A binder at this site had to cover greasy and aromatic side chains while satisfying the charges and backbone groups between them, across a helix, a loop and neighbouring strands. The target was a phosphotyrosine protein phosphatase I domain-containing protein from Methanoplanus, and the binder was a nanobody. Every structure and outcome here was computed, not measured.

Target: MAKKRRILFICTYNSVRSQIAEAIINSRYSERFHAESAGLIPGGVDPYAISALNMRGIETLYLKSKSIGQISDRKYSLIVFLCENAYLRAEYLPVSDITECRFVSLPPGKSIDPVSAYSRLTDILINMFETDPLFN

Starting nanobody: QVQLVESGGALVQPGGSLRLSCAASGFIGSALAVRWYRQAPGKEREWVAGMNTRSGKISYEDSVKGRFTISRDDARNTVYLQMNSLKPEDTAVYYCNVLNRRFYWGQGTQVTVSS

In silico complex, binder last:
């Protein structure tokens, strides 16, 4: 069987951006990747993020908000930071000499209209995964 | 490939100052972030300060705010940590870290704050 690359998505609270990214990869790109997510300060999975994913038929029941420390014994070939605070402050964790890192500038998770904002965020991430060579 | 060498660690009395340097052998100007960590004896390594190299946004761990300043000199390809009002609890090996497409670590420099 082909060996999957392991991806870690990191944001500050592991509530919206990193959860959506994890869920998309595991739903639509699972042949090549296995994704997990974590945050600096776990804030719980946002129900509007769950709704945005469910409207697209993406499984969400397994999603949990967790800290980098709770997964520090794992290793990843790719780490993607989804907010600036995360990559400025993240501890040196689950990397190897071959671990690649990337930062993606995304809209903030907070919004007065989270239904629209998280739906657009989901589409931004789907498009990024379709077009970026790192994920193809 | 980036190699990092820290320097400037010393024995200093409480209230003193030190300036740590982190010299890079590669292109540090294209880095996403530069960061400082420290590890005291018997403790886990902890984050101290970080800088976004494109925006210049800076963040500090609470116990060092107002005492430590991170900066860089692009012409010298060097990152600095200015440490003022040093306390015994600042005693540690200090590591610089560069985030480019990968994490790069130096070997560390020892800071000892003792009367």
């Amino acid at each position: 069987m082909a060996k999957k690359r392991r991806i870690l998505f990191i944001c500050t609270y592991n509530s919206v951006r990193s959860q959506i990214a994890e869920a998309i990869i595991n739903s639509r790109y699972s042949e090549r990747f296995h994704a997990e997510s974590a945050g600096l300060i776990p804030g719980g999975v946002d129900p509007y993020a769950i709704s945005a994913l469910n409207m697209r038929g993406i499984e969400t029941l397994y999603l949990k908000s967790k800290s980098i420390g709770q997964i520090s014994d794992r290793k990843y070939s790719l780490i993607v930071f989804l907010c600036e605070n995360a990559y400025l402050r993240a501890e040196y964790l689950p990397v190897s000499d071959i671990t690649e890192c990337r930062f993606v500038s995304l809209p903030p998770g907070k919004s007065i209209d989270p239904v629209s904002a998280y739906s657009r965020l989901t589409d931004i991430l789907i498009n990024m995964f379709e077009t970026d060579p790192l994920f193809n | 490939q980036v190699q990092l060498v820290e320097s400037g660690g010393a024995l200093v009395q409480p209230g003193g100052s030190l300036r740590l340097s982190c010299a890079a052998s590669g292109f540090i100007g294209s880095a996403l972030a530069v960061r400082w960590y420290r590890q005291a004896p018997g403790k886990e390594r902890e984050w101290v300060a970080g800088m976004n190299t494109r925006s210049g946004k800076i963040s500090y761990e609470d116990s060092v705010k107002g005492r430590f300043t991170i900066s860089r000199d692009d012409a010298r390809n060097t990152v600095y940590l200015q440490m003022n009002s040093l306390k015994p609890e600042d005693t540690a090996v200090y590591y610089c870290n560069v985030l480019n497409r990968r994490f790069y670590w130096g070997q560390g420099t020892q800071v000892t704050v003792s009367s």

Numbering runs sequentially along each chain, not by an antibody scheme. Each candidate made swaps in the current lead, initially the starting nanobody, and was compared with it.

## Candidate 1: N52F+K57Y

In CDR2, N52 hydrogen-bonded to the target's helix residue E84, and K57 formed a salt bridge with it. The predicted effect was negative. No reliable pose emerged, perhaps because the carboxylate lost two polar partners at once.

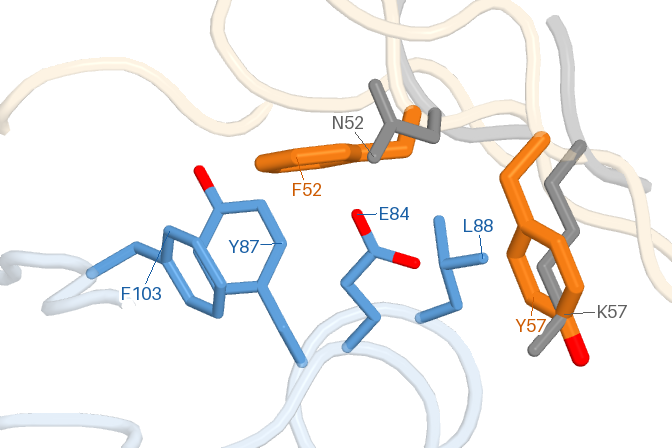
N52F+K57Y near target E84, Y87 and L88, with old side chains gray, new ones orange and target residues blue. Each close-up shows one of several predicted models, with close polar atoms joined by dashes; the text goes by what most predictions agree on, which may be fewer bonds.

## Candidate 2: G50Y+S59Y

Also in CDR2, G50 grazed the target's L88, while S59 lay against its R89. This pair had a negative predicted effect and no dependable placement. Two added rings may have crowded the helix.

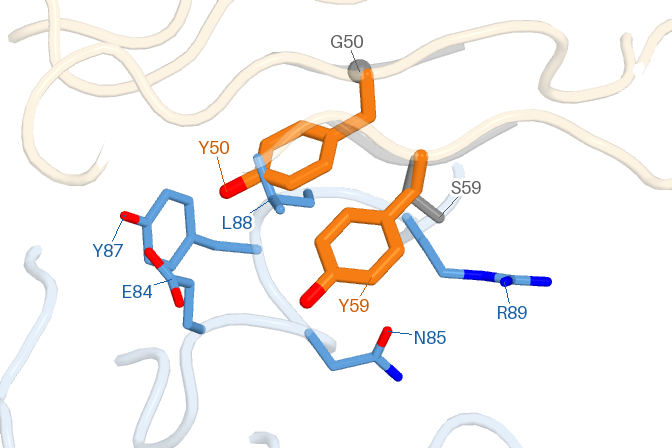
G50Y+S59Y, laid onto the lead's pose, near target L88 and R89.

## Candidate 3: M51I+R102H

M51 in CDR2 brushed the target's L88. R102 in CDR3 hydrogen-bonded to the backbone of target D97 and rested on I98. The predicted effect was negative, with docking uncertain. Histidine may have been too short to reach that loop.

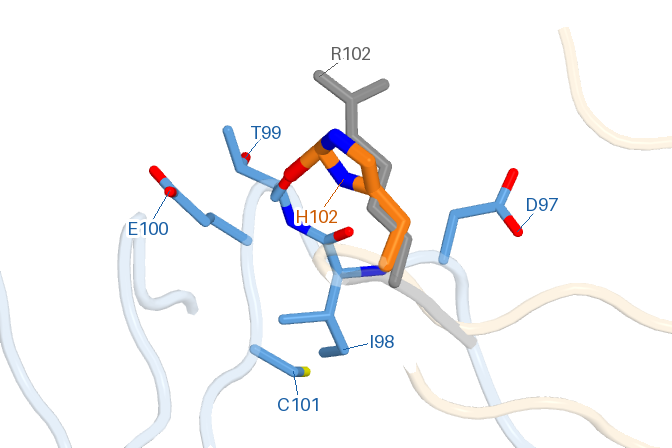
R102H beside target D97, I98 and T99.

## Candidate 4: L32R+S59F

L32 in CDR1 leaned on the target's Y87, and S59 on its R89. Again the prediction was negative. With no trustworthy pose, neither the new charge nor the new ring could be singled out.

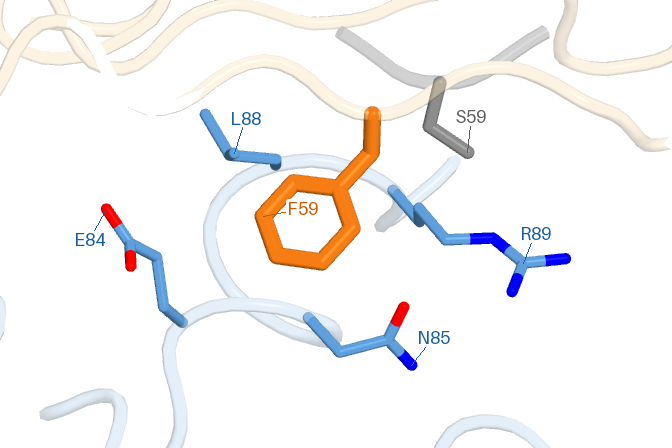
S59F near target L88 and R89.

## Candidate 5: S59A+F103W

S59 contacted the target's R89, while F103 in CDR3 sat among target F81, Y92, V95 and C101. The predicted effect came out negative. The complex was poorly defined, leaving the cause open.

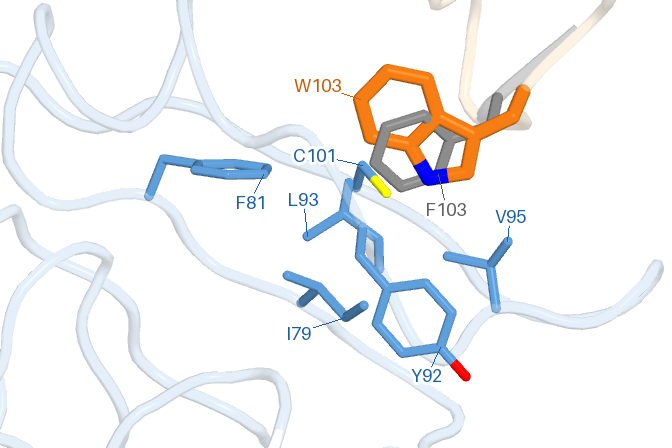
F103W among target F81, Y92, V95 and C101.

## Candidate 6: A31Q+K57Y

A31 in CDR1 had no steady contact, and K57 paired with the target's E84. The predicted effect was strongly positive, making this the current lead.

Y57 lay across target E84 and L88, while Q31 grazed target Y87 and F103. The binder's R35 shifted a backbone hydrogen bond from target Y87 to L88, and the binder's F103 left target F81. Covering exposed leucine with a ring plausibly repaid the lost salt bridge, though Q31 may have contributed. K57Y had also appeared in candidate 1, so N52F now looked the likelier problem there.

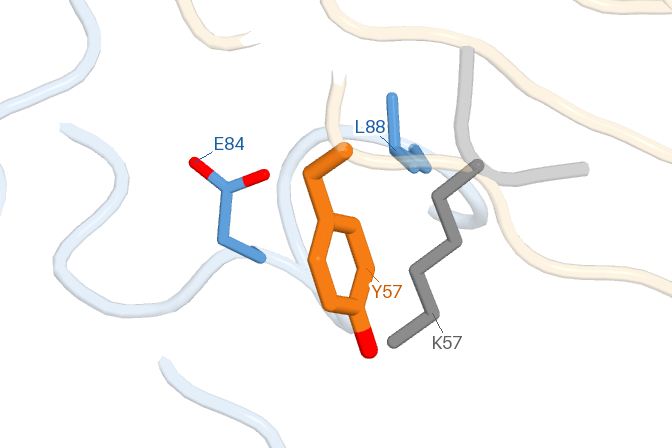
K57Y beside target E84 and L88.

## Candidate 7: R35A+Y57D

R35 in CDR1 hydrogen-bonded to the backbone of target L88 and A90, and Y57 covered target E84 and L88. A large negative effect was predicted, with no settled pose. Alanine could not replace those bonds, and aspartate probably put like charges together at E84.

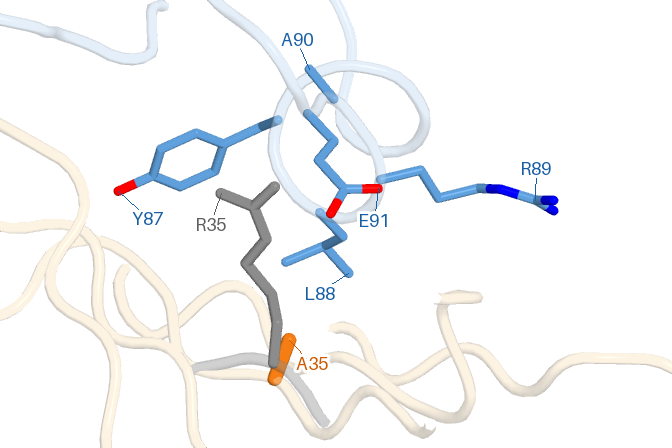
R35A, laid onto the lead's pose, near target L88 and A90.

## Candidate 8: Q31M+L99W

Q31 skimmed the target's Y87 and F103, while L99 in CDR3 nestled against target F81, Y87 and C101. The predicted effect was sharply negative. No convincing complex formed, possibly because tryptophan overfilled the leucine's space.

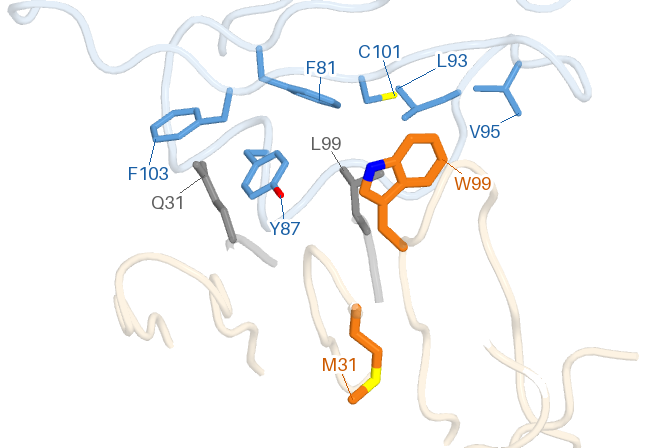
Q31M+L99W near target F81, Y87, C101 and F103.

## Candidate 9: L32N+F103W

L32 now only brushed the target's Y87, and the binder's F103 rested on target L93 and V95. The predicted effect was neutral, so the lead stayed.

N32 kept the light touch, W103 added target C101, and the binder's E61 gained a salt bridge with target R89. Tryptophan apparently fitted in this background, but the extra contacts brought no net gain.

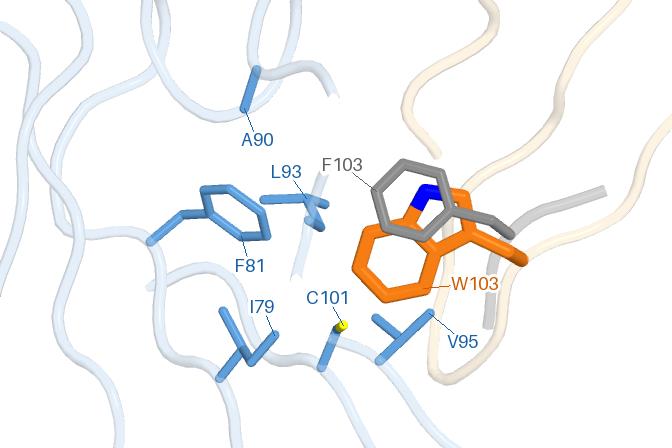
F103W near target L93, V95 and C101.

## Candidate 10: G50V+R102I

G50 lay just within reach of the target's L88, and the binder's R102 hydrogen-bonded to the backbone of target D97 and T99. The prediction was strongly negative, without a credible pose. Isoleucine's side chain could not donate those bonds, and valine may have crowded the helix.

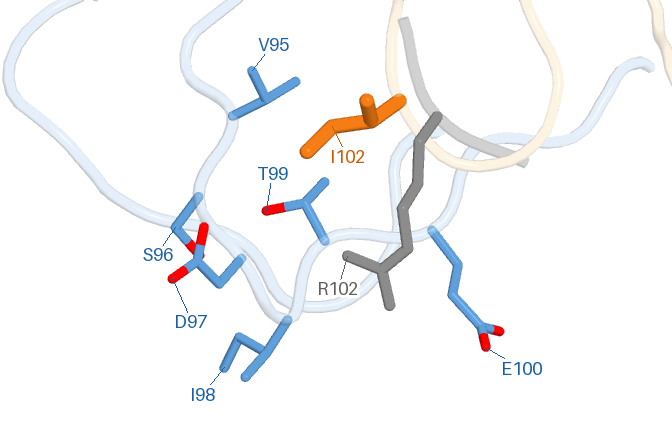
R102I, laid onto the lead's pose, near target D97 and T99.

## Candidate 11: A33P+S55M

A33 in CDR1 touched the target's Y87 and hydrogen-bonded to it through the backbone. S55 in CDR2 grazed target E84. The predicted effect was heavily negative, and placement became unreliable. Proline lacks a backbone NH and may have broken the Y87 bond, although methionine could also have interfered.

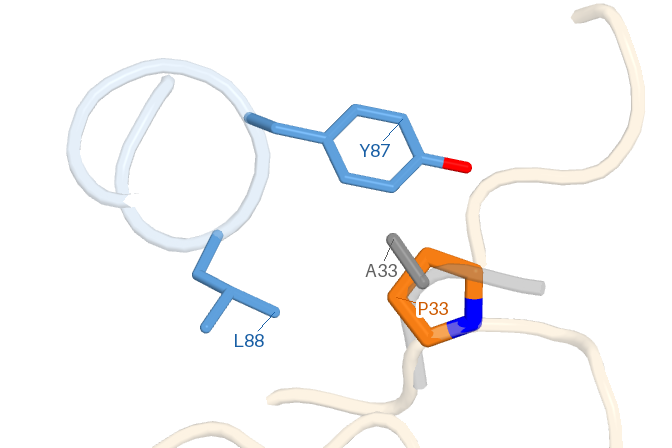
A33P beside target Y87 and L88.

## Candidate 12: S59D+L99I

S59 now brushed the target's L88, and L99 contacted target F81, Y87 and C101. A positive predicted effect made this the current lead.

D59 lightly touched target R89, and I99 kept Y87 and C101. An acid near arginine offered a plausible attraction, but these modest changes did not establish which swap helped.

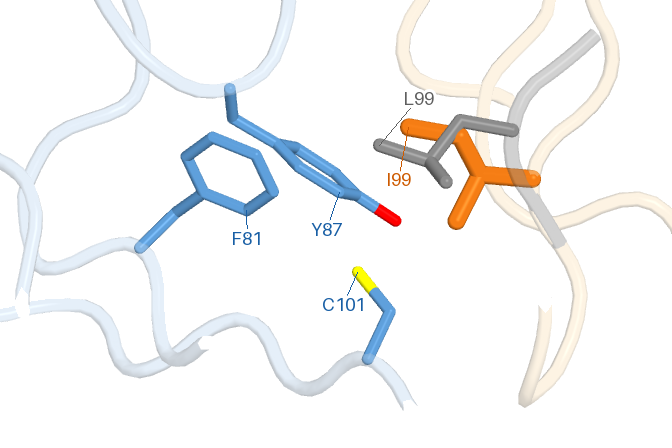
L99I near target F81, Y87 and C101.

## Candidate 13: L32A+I58K

L32 grazed the target's Y87, while I58 in CDR2 made no lasting contact. The predicted effect was positive, and both swaps entered the current lead.

A32 still grazed Y87, and K58 had no steady partner. The binder's Q31 gained a hydrogen bond to target Y87, while its R102 lost contact with target I98. A smaller neighbour may have let Q31 settle, though an indirect contribution from K58 remained possible.

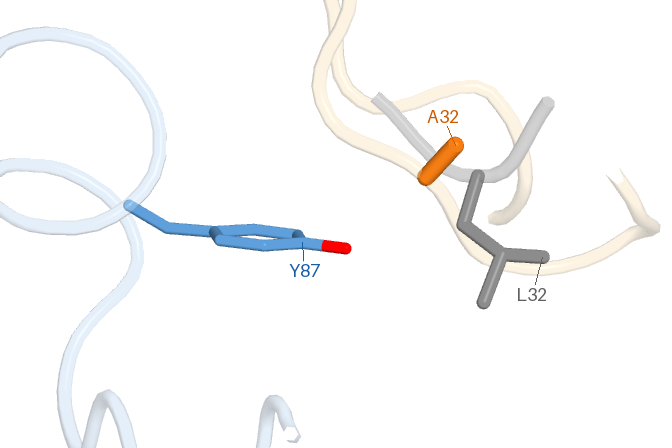
L32A beside target Y87.

## Candidate 14: G50Q+Y57N

G50 sat at the edge of the target's L88, and Y57 covered target E84 and L88. The predicted effect was strongly negative, with no secure pose. Losing the ring could explain it, but every replacement of G50 had also come with a loss, suggesting little room there.

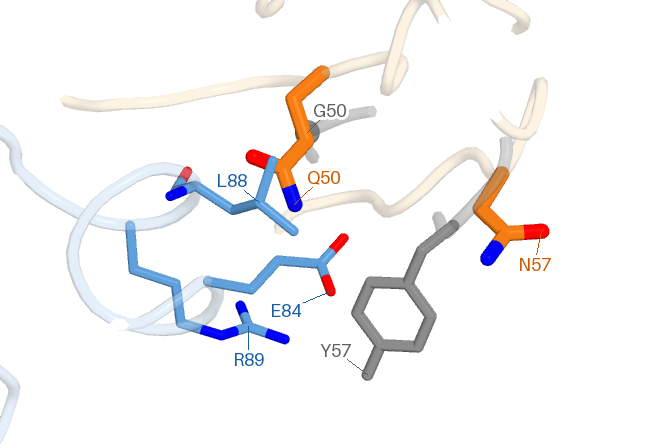
G50Q+Y57N near target E84, L88 and R89.

## Candidate 15: I99Y+F103L

In this lead, I99 contacted target F81, Y87 and C101, with a backbone hydrogen bond to Y87. The binder's F103 covered target L93 and V95. Together the swaps had a large negative predicted effect.

Y99 reached target F81, L93 and C101 but left Y87. L103 had no steady contact, and the binder's Q31 lost its Y87 bond. The ring at 99 may have displaced CDR3, while leucine seemed too short at 103.

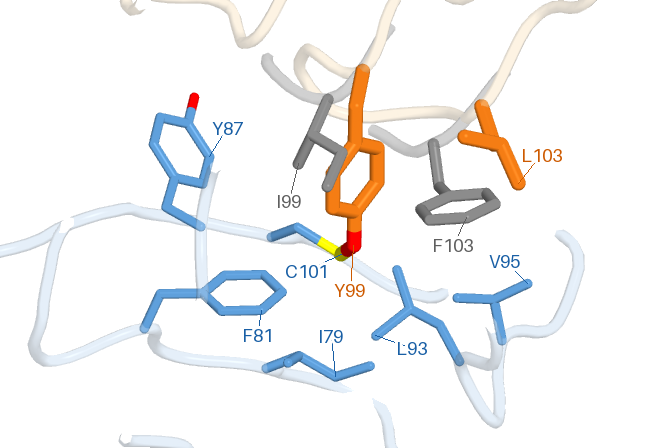
I99Y+F103L among target F81, Y87, L93 and V95.

## Candidate 16: A32M+S55T

A32 brushed the target's Y87, and S55 hydrogen-bonded to its E84. Here the predicted effect was negative.

T55 preserved the bond and M32 kept the light contact, but the binder's Q31 lost its bond to Y87. Renewed bulk at 32 may have disturbed it.

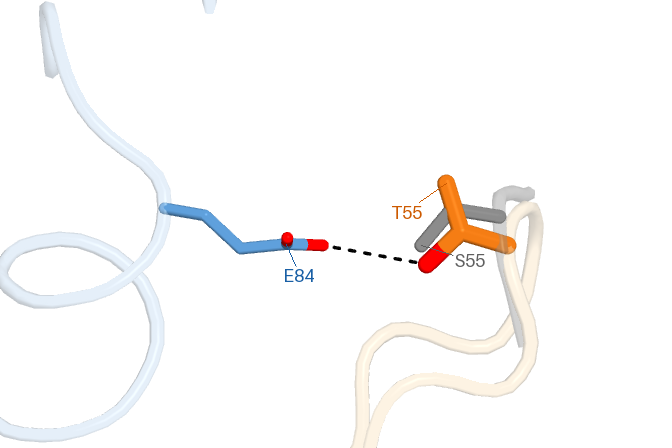
S55T beside target E84.

## Candidate 17: R101G+F103R

R101 in CDR3 made a backbone-to-backbone hydrogen bond with the target's C101, and the binder's F103 covered target L93 and V95. The result was a negative predicted effect.

G101 retained the bond, which needed no side chain. R103 only skimmed target E91, L93 and V95, and the binder's Q31 and I99 lost their bonds to target Y87. Arginine probably suited the greasy patch poorly, and glycine may have loosened the loop.

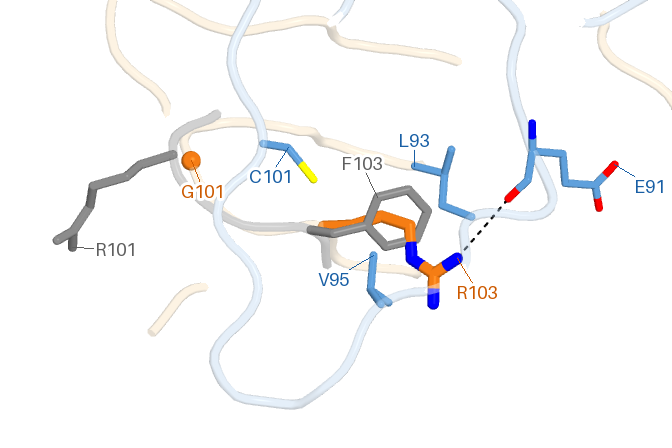
R101G+F103R near target E91, L93, V95 and C101.

## Candidate 18: A32M+N52L

A32 lightly touched the target's Y87, while N52 hydrogen-bonded to its E84. The predicted effect of this pair was negative.

M32 still grazed Y87, and L52 contacted target E84, Y87 and L88. However, E84 lost its bonds from binder positions 52 and 55, and Y87 lost those from binder Q31 and R35. Extra packing apparently did not repay the polar losses. Both A32M candidates lost the Q31 bond, consistent with crowding.

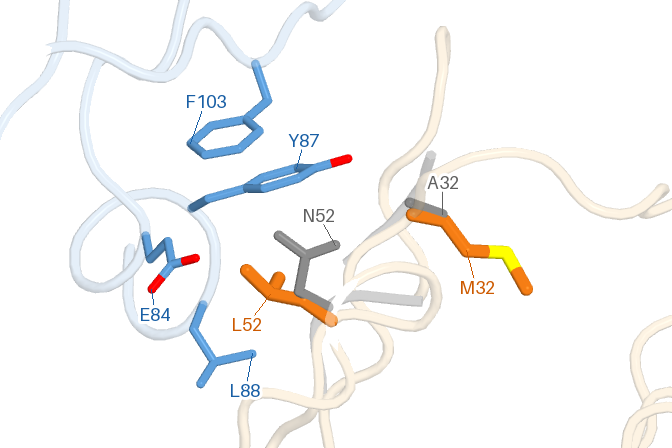
A32M+N52L near target E84, Y87 and L88.

## What the predictions favor

Candidate 13 was the best overall, carrying A31Q+L32A+K57Y+I58K+S59D+L99I. Its interface was confidently modelled, and its predicted effect relative to the start was strongly positive.

Final nanobody: QVQLVESGGALVQPGGSLRLSCAASGFIGSQAAVRWYRQAPGKEREWVAGMNTRSGYKDYEDSVKGRFTISRDDARNTVYLQMNSLKPEDTAVYYCNVINRRFYWGQGTQVTVSS

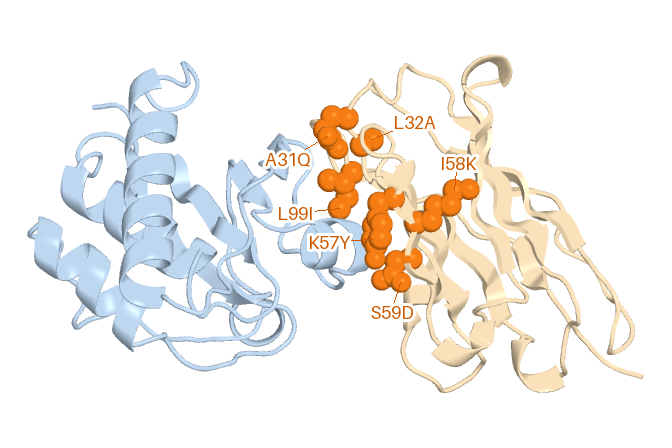
The final complex, with the target pale blue, the binder pale orange and side chains that differ from the start as orange spheres.

Since swaps came in pairs, preferences at single positions remain inferences. Along the target's helix, the predictions favored polar binder residues N52 and S55 at E84, a Y57 ring over L88, and acidic D59, which formed a salt bridge with R89 in the final model. Target Y87 took hydrogen bonds from the binder's Q31 and the backbones of A33 and I99. Binder R35, Y37 and W47 bonded to the target backbone where helix became loop, although the latter two were never varied.

In CDR3, the predictions favored a medium aliphatic side chain at 99, backbone pairing at 101, arginine at 102 for the target's loop backbone, and an aromatic at 103 over target L93 and V95. They argued against any side chain at binder position 50, long ones at 32, proline at 33, rings at 59 or 99, and stripping the target's E84 of its hydrogen-bond partners.